Biochemist: This site on the Streptomyces mobile element transfer protein mixes positive and negative side chains with an exposed hydrophobic patch. How does a nanobody satisfy both?

The target: MSTNTPWPEGVIARYPTRGGATVDVTPRPKYRVPDAHTGECRGCGKLAYSERSLDTWALRHADTCRTTPRPDRA

The starting nanobody: QVQLQESGGGLVQAGGSLRLSCAASGSISSINFIDWDRQAPGKQRELVATIGSGGNTYYADSVKGRFTISRDNAKNTVYLQMNSLKPEDTAVYYCNADVLRRGGRYYDYWGQGTQVTVSS

The predicted pose of the binder on its target:
């Protein structure tokens, strides 16, 4: 990453996808589930949730997802 | 500050449907993820469904194909449509909002819960 743009707030890991987007991982600590995380693909929009790690899911999804990043639009 | 209030719970026969609402006192457009969780007596609270700010959804395997989460940002409300209800769905249902702010702080907001009871 060579830009001055910070990571989206709350994201602790970003996995580049084949389509040029990222899978973003965000902690979701909750009562009695302190290690929960949500993963979101910024290409295809797929969400995942785990009470542990999402690293394996995120790597697998990133390796197969070819959807290009969608520009923000109304 | 965001306050959440669940409603729409009740007693329903197996196979029936209910729609839960989670009304927010503030804007939900800045909230990254909103969840429905549930807790049955004597069990741990479990995630049921998640909706992201872009409308993408996640469902626990136990409810896939039967429950649908949705959000209406104009009404500051998140819904859980529950179809084909089973006695195993009996629980208190909670909505939870995870608000991310600049500076890295995490806030989560919980409602008080709404009881869903599914009779056989």
């Amino acid at each position: 990453m060579s830009t001055n743009t910070p990571w989206p707030e709350g994201v602790i890991a970003r996995y580049p996808t084949r389509g040029g987007a990222t899978v973003d991982v965000t902690p979701r600590p909750k009562y009695r589930v302190p290690d929960a995380h949500t993963g979101e693909c910024r290409g295809c929009g797929k969400l995942a949730y785990s009470e542990r790690s999402l690293d394996t899911w995120a790597l697998r999804h990133a390796d197969t997802c070819r959807t290009t990043p969608r520009p923000d639009r109304a | 500050q965001v306050q959440l209030q669940e409603s729409g719970g009740g007693l329903v026969q197996a196979g029936g449907s209910l729609r839960l609402s989670c009304a927010a006192s503030g804007s939900i457009s800045s909230i990254n993820f909103i969840d429905w969780d549930r807790q049955a007596p004597g069990k741990q609270r479990e995630l049921v469904a998640t909706i992201g700010s872009g409308g993408n959804t996640y469902y626990a395997d136990s409810v896939k194909g039967r429950f649908t989460i949705s959000r209406d940002n104009a009404k500051n409300t998140v819904y859980l449509q529950m179809n084909s209800l089973k006695p195993e769905d009996t629980a208190v249902y909670y909505c939870n909002a995870d608000v991310l702010r600049r500076g890295g702080r995490y806030y989560d907001y919980w409602g008080q819960g709404t009881q869903v009871t599914v009779s056989s």

Structural biologist: All structures and binding outcomes here come from computation, not experiment. Numbering runs sequentially along each chain, without an antibody scheme. Initially, binder Asp35, Asp37 and Asp98 pair with the target's basic patch, Arg28 and Lys30, while binder Tyr58 covers target Leu47, Ala48 and Tyr49.

Biochemist: What do F33R and G103D do?

Structural biologist: Predicted binding is greatly reduced, with no reliable pose. Phe33 in CDR1 lay against target Thr26, Arg28 and Thr38, and the Gly103 backbone in CDR3 hydrogen-bonded to target Glu9. Each replacement could bring like charges together.

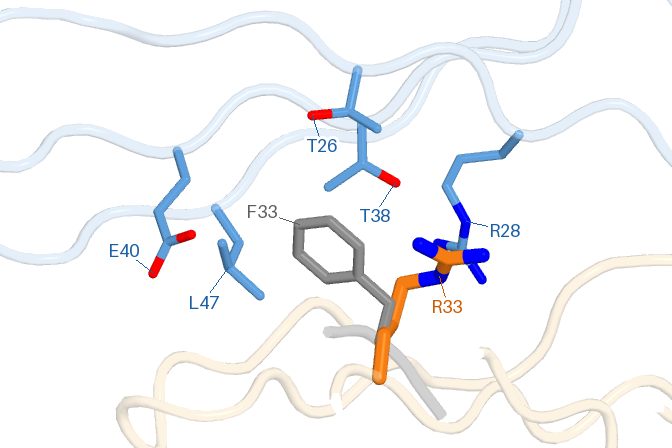
F33R overlaid on the earlier pose near target Thr26, Arg28 and Thr38, with the old side chain gray, the new orange and target residues blue. The close-ups each come from a single predicted structure, whose polar contacts are dashed; only those that persist from model to model count as bonds in the text.

Biochemist: And D35S with D98E?

Structural biologist: They are expected to reduce affinity sharply. Asp35 in CDR1 formed salt bridges with target Arg28 and Lys30, and Asp98 in CDR3 with Arg28. Serine drops a charge and glutamate displaces one, but without a dependable pose I cannot separate their effects.

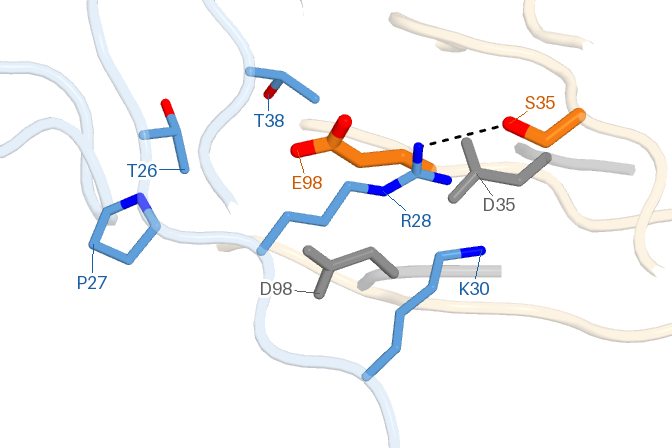
D35S and D98E with target Arg28 and Lys30.

Biochemist: What about Y58F, in CDR2?

Structural biologist: Predicted binding is essentially unchanged. Phenylalanine covers target Leu47, Ala48 and Tyr49 as tyrosine did, so the hydroxyl seems dispensable. The working design, our best so far, keeps tyrosine.

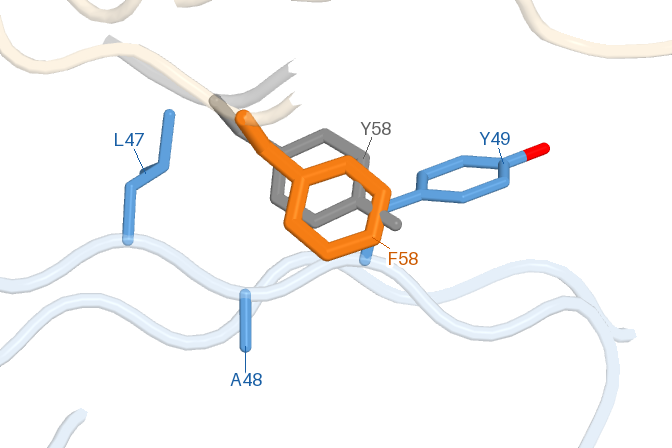
Y58F with target Leu47, Ala48 and Tyr49.

Biochemist: Suppose we combine F33N and G103N?

Structural biologist: Predicted binding is much reduced, and the pose is uncertain. Neither adds charge, but Asn33 lacks the ring that met target Arg28, and Asn103 may restrict the backbone that reached target Glu9.

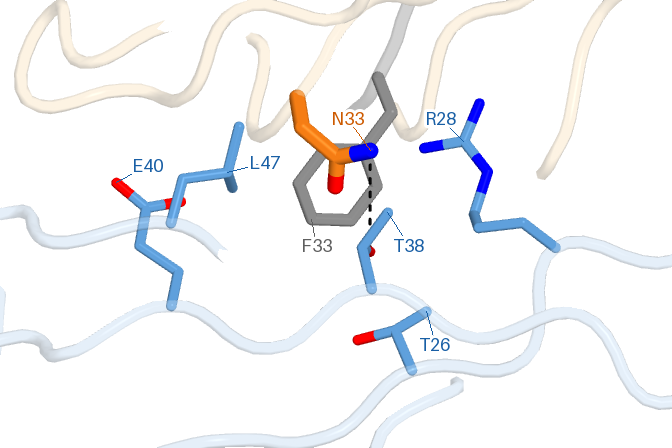
F33N with target Thr26, Arg28 and Thr38.

Biochemist: How does T57Y fare?

Structural biologist: It is expected to reduce affinity. Thr57 in CDR2 only grazed target Leu47, and tyrosine yields no trustworthy pose. That faint contact does not explain the loss.

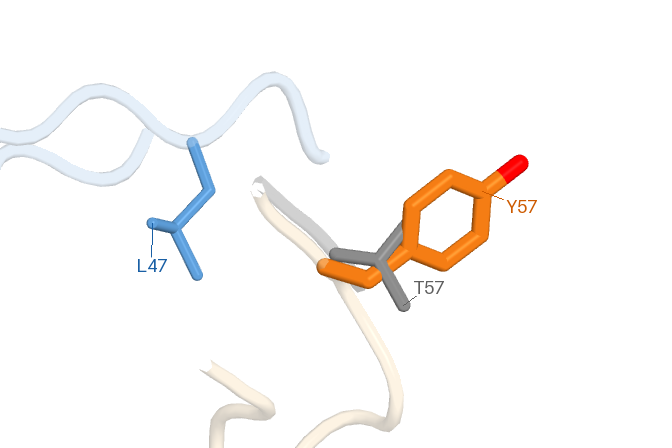
T57Y with target Leu47.

Biochemist: What happens with D35V alone?

Structural biologist: Predicted binding is strongly reduced, with no convincing pose. Valine cannot form the aspartate's salt bridges to target Arg28 and Lys30, which suggests that this charge anchors the interface.

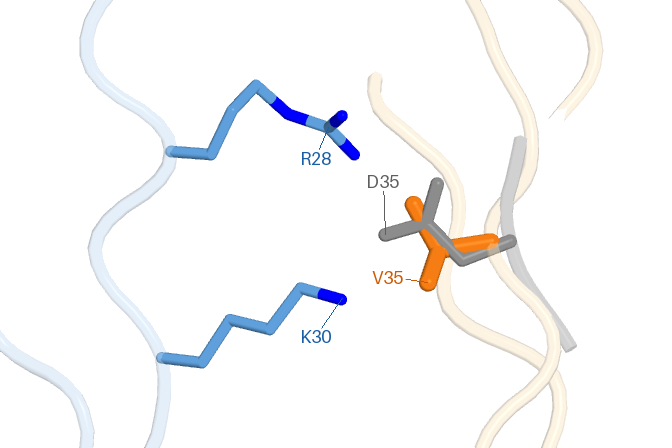
D35V overlaid on the earlier pose, with target Arg28 and Lys30.

Biochemist: And G52T together with Y58H?

Structural biologist: The pair is expected to reduce affinity greatly, and the placement is unreliable. Gly52 in CDR2 just brushed target Leu47. Branched threonine might crowd it, or histidine might cover the hydrophobic patch less well than Tyr58.

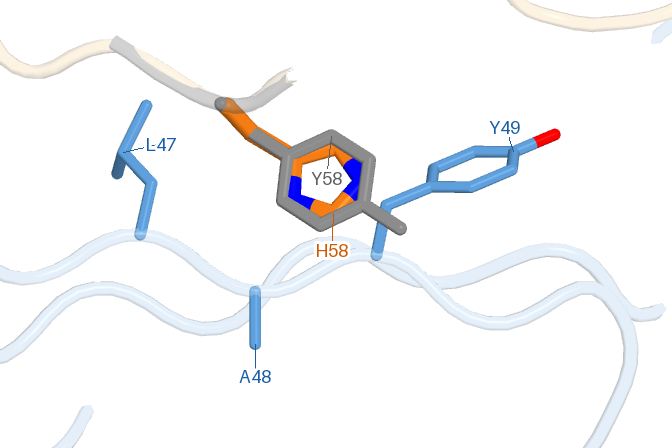
Y58H overlaid on the earlier pose, with target Leu47, Ala48 and Tyr49.

Biochemist: What does G52N give?

Structural biologist: Predicted binding is improved. Where glycine offered almost nothing, asparagine hydrogen-bonds to target Glu40 and rests against target Leu47. Its amide plausibly suits this border between charged and nonpolar surface. Binder Asn32 and Phe33 also reach Glu40. This becomes the working design.

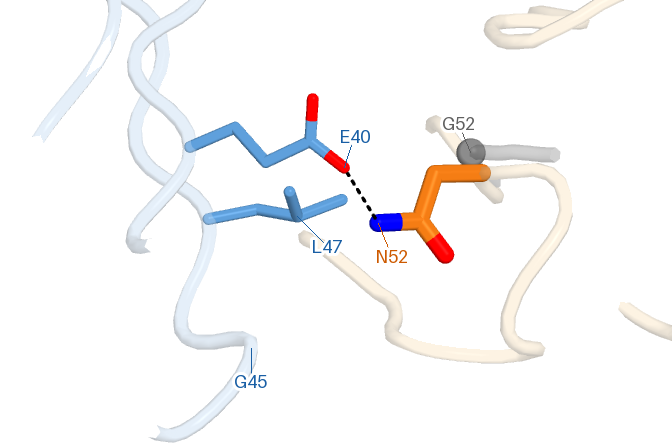
G52N with target Glu40, Gly45 and Leu47.

Biochemist: On that background, T50Y with Y106V?

Structural biologist: Predicted binding is heavily reduced, leaving no credible pose. Thr50 in CDR2 lightly touched target Arg28 and Leu47, while Tyr106 in CDR3 skimmed target Pro29. A bulky ring at 50 might not fit, though this candidate cannot establish that.

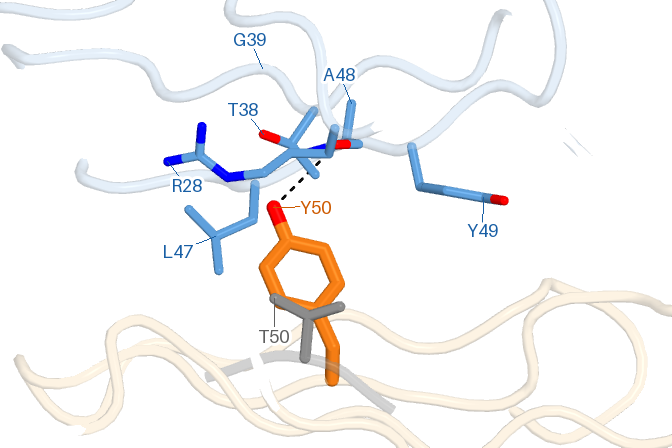
T50Y with target Arg28, Thr38 and Leu47.

Biochemist: What if Y106V comes with G54R?

Structural biologist: That is expected to enhance affinity. Gly54 in CDR2 had no lasting contact, whereas arginine forms a salt bridge with target Glu40, despite nearby target Arg42. Binder Asn32 and Phe33 let go of Glu40, and Val106 makes no stable contact. The new charge pair is the likelier cause, and T50Y now looks responsible for the previous loss. Both replacements are kept.

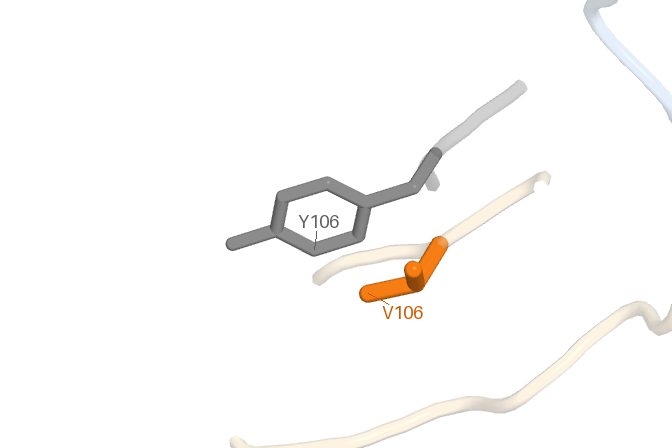
Y106V, with no target residue close enough to draw.

Biochemist: How about N96Y and L100K, both in CDR3?

Structural biologist: Predicted binding is about the same. Tyr96 leans on target Lys30, which asparagine hardly reached, but Lys100 gives up leucine's packing against target Glu9, and binder Phe33 leaves target Thr26. Gain and loss may cancel. Neither replacement is retained.

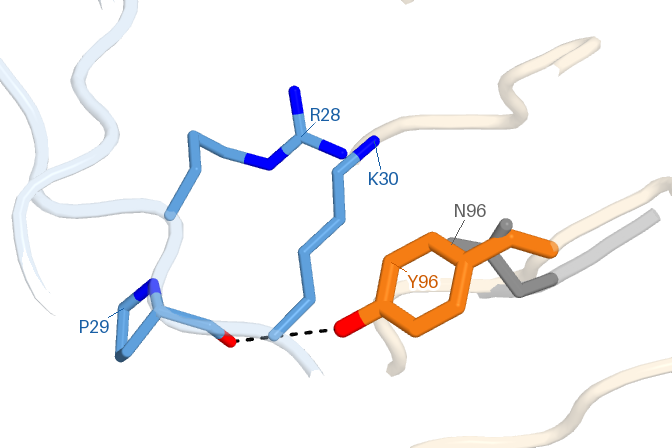
N96Y with target Arg28, Pro29 and Lys30.

Biochemist: And N52G with Y58H?

Structural biologist: Here predicted binding is reduced. Glycine forfeits the hydrogen bond to target Glu40, and histidine keeps target Leu47 and Tyr49 but misses Ala48. The salt bridges from binder Arg54 and Asp98 also disappear, so the cost may be spread across the interface.

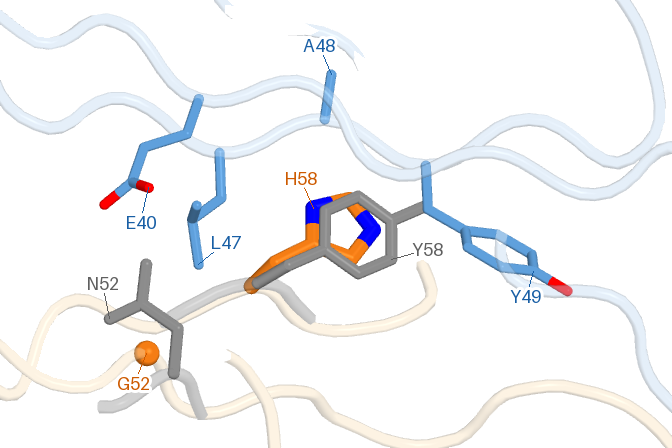
N52G and Y58H with target Glu40, Leu47, Ala48 and Tyr49.

Biochemist: What comes of F33W with D98G?

Structural biologist: Predicted binding is greatly improved. Tryptophan preserves phenylalanine's packing on target Thr26, Arg28 and Thr38, and adds a hydrogen bond to Thr38. Glycine surrenders Asp98's salt bridge to Arg28. Meanwhile, the binder's framework Arg45 gains contact with target Val33 and a salt bridge to target Glu51, though it nears target Lys30. The larger ring may fit better, or glycine may let CDR3 resettle. Both enter the working design.

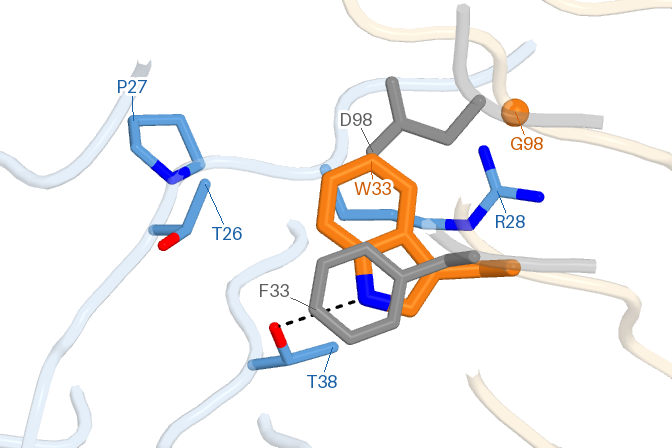
F33W and D98G with target Thr26, Arg28 and Thr38.

Biochemist: From there, W33Y and D108Q?

Structural biologist: They are expected to reduce affinity substantially. Tyr33 holds target Arg28 but loses Thr26 and Thr38. In CDR3, Asp108 met target Lys30 and hydrogen-bonded to the target's Tyr31 backbone; glutamine shifts to target Pro29. Binder Arg45 also disengages. New contacts, including binder Arg101 with target Glu9, apparently cannot compensate.

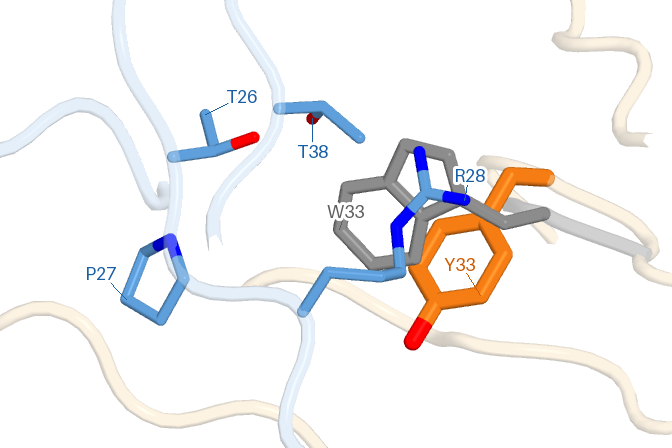
W33Y with target Thr26, Arg28 and Thr38.

Biochemist: And W33L by itself?

Structural biologist: Predicted binding is reduced. Leucine still meets target Arg28 and Thr38, but loses Thr26 and the hydrogen bond, while binder Arg45 loses target Val33 and Glu51. This isolates a contribution from tryptophan, probably through its broad ring and its NH donor.

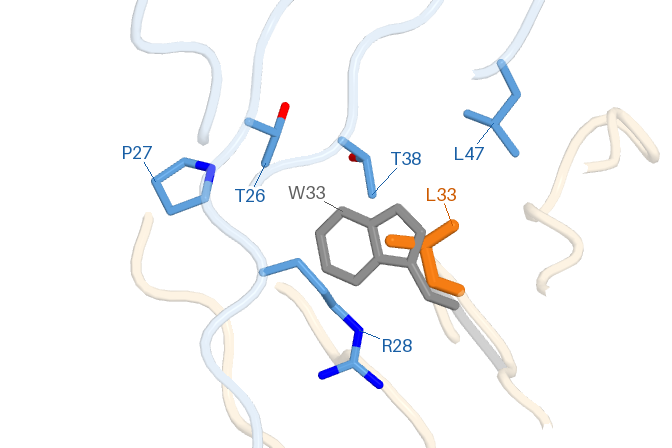
W33L with target Thr26, Arg28 and Thr38.

Biochemist: What is the effect of Y58I?

Structural biologist: Isoleucine is expected to reduce affinity. It touches the same target Leu47, Ala48 and Tyr49, yet hydrogen bonds vanish from binder Trp33 to target Thr38 and from binder Asn96 to target Arg28. Since phenylalanine was tolerated earlier, a flat hydrophobic ring may seat the binder better.

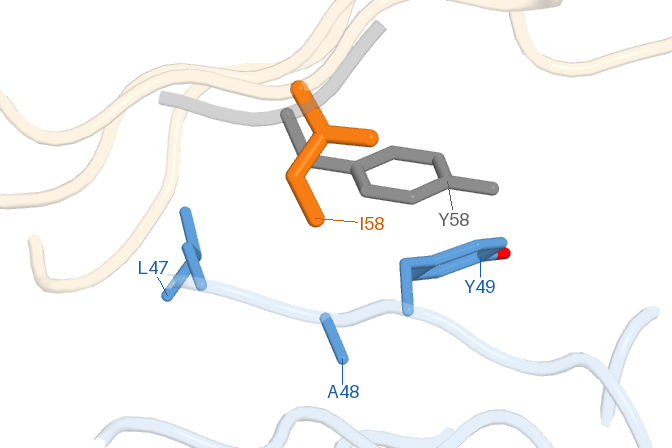
Y58I with target Leu47, Ala48 and Tyr49.

Biochemist: What about N52S with R54D?

Structural biologist: Predicted binding is severely reduced. Serine keeps the hydrogen bond to target Glu40 but loses target Leu47. Asp54 pairs with target Arg42, but now faces Glu40 with a like charge, and binder Trp33 loses target Thr38. Pairing with Glu40 may matter more, although serine could share the blame.

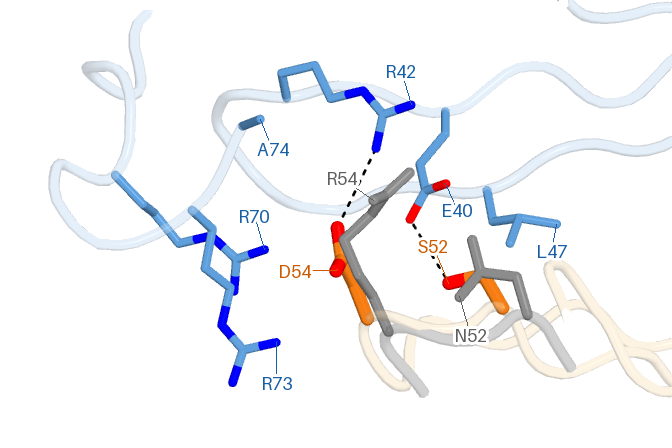
N52S and R54D with target Glu40, Arg42 and Leu47.

Biochemist: Which design comes out best overall?

Structural biologist: The one carrying F33W, G52N, G54R, D98G and Y106V. Its predicted binding is greatly improved over the start, and its interface is modelled with confidence.

Its sequence: QVQLQESGGGLVQAGGSLRLSCAASGSISSINWIDWDRQAPGKQRELVATINSRGNTYYADSVKGRFTISRDNAKNTVYLQMNSLKPEDTAVYYCNAGVLRRGGRVYDYWGQGTQVTVSS

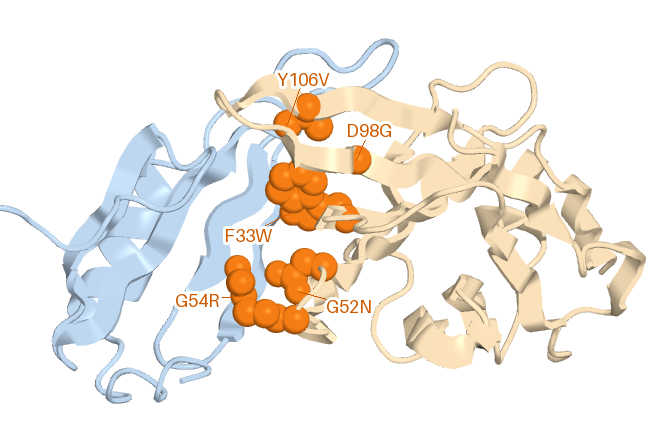
The final complex, target pale blue and binder pale orange, with side chains that differ from the start as orange spheres.

Biochemist: So what does this target want from a binder?

Structural biologist: The predictions favor tryptophan at binder position 33, spanning target Thr26, Arg28 and Thr38, and aspartate at 35 facing target Arg28 and Lys30, supported by Asp37. In CDR2, they favor Asn52 and Arg54 joining Asn56 around target Glu40, with tyrosine or phenylalanine at 58 over target Leu47, Ala48 and Tyr49. The best design also keeps the Gly103 backbone against target Glu9 and Asp108 beside target Lys30, though neither was varied alone. An acid at 98 is not required.

They disfavor losing the charge at 35, leucine at 33, isoleucine at 58 and tyrosine at 57. Less certainly, because those replacements came in pairs, they argue against a bulky ring at 50, an acid at 54, histidine at 58, and arginine, asparagine or tyrosine at 33.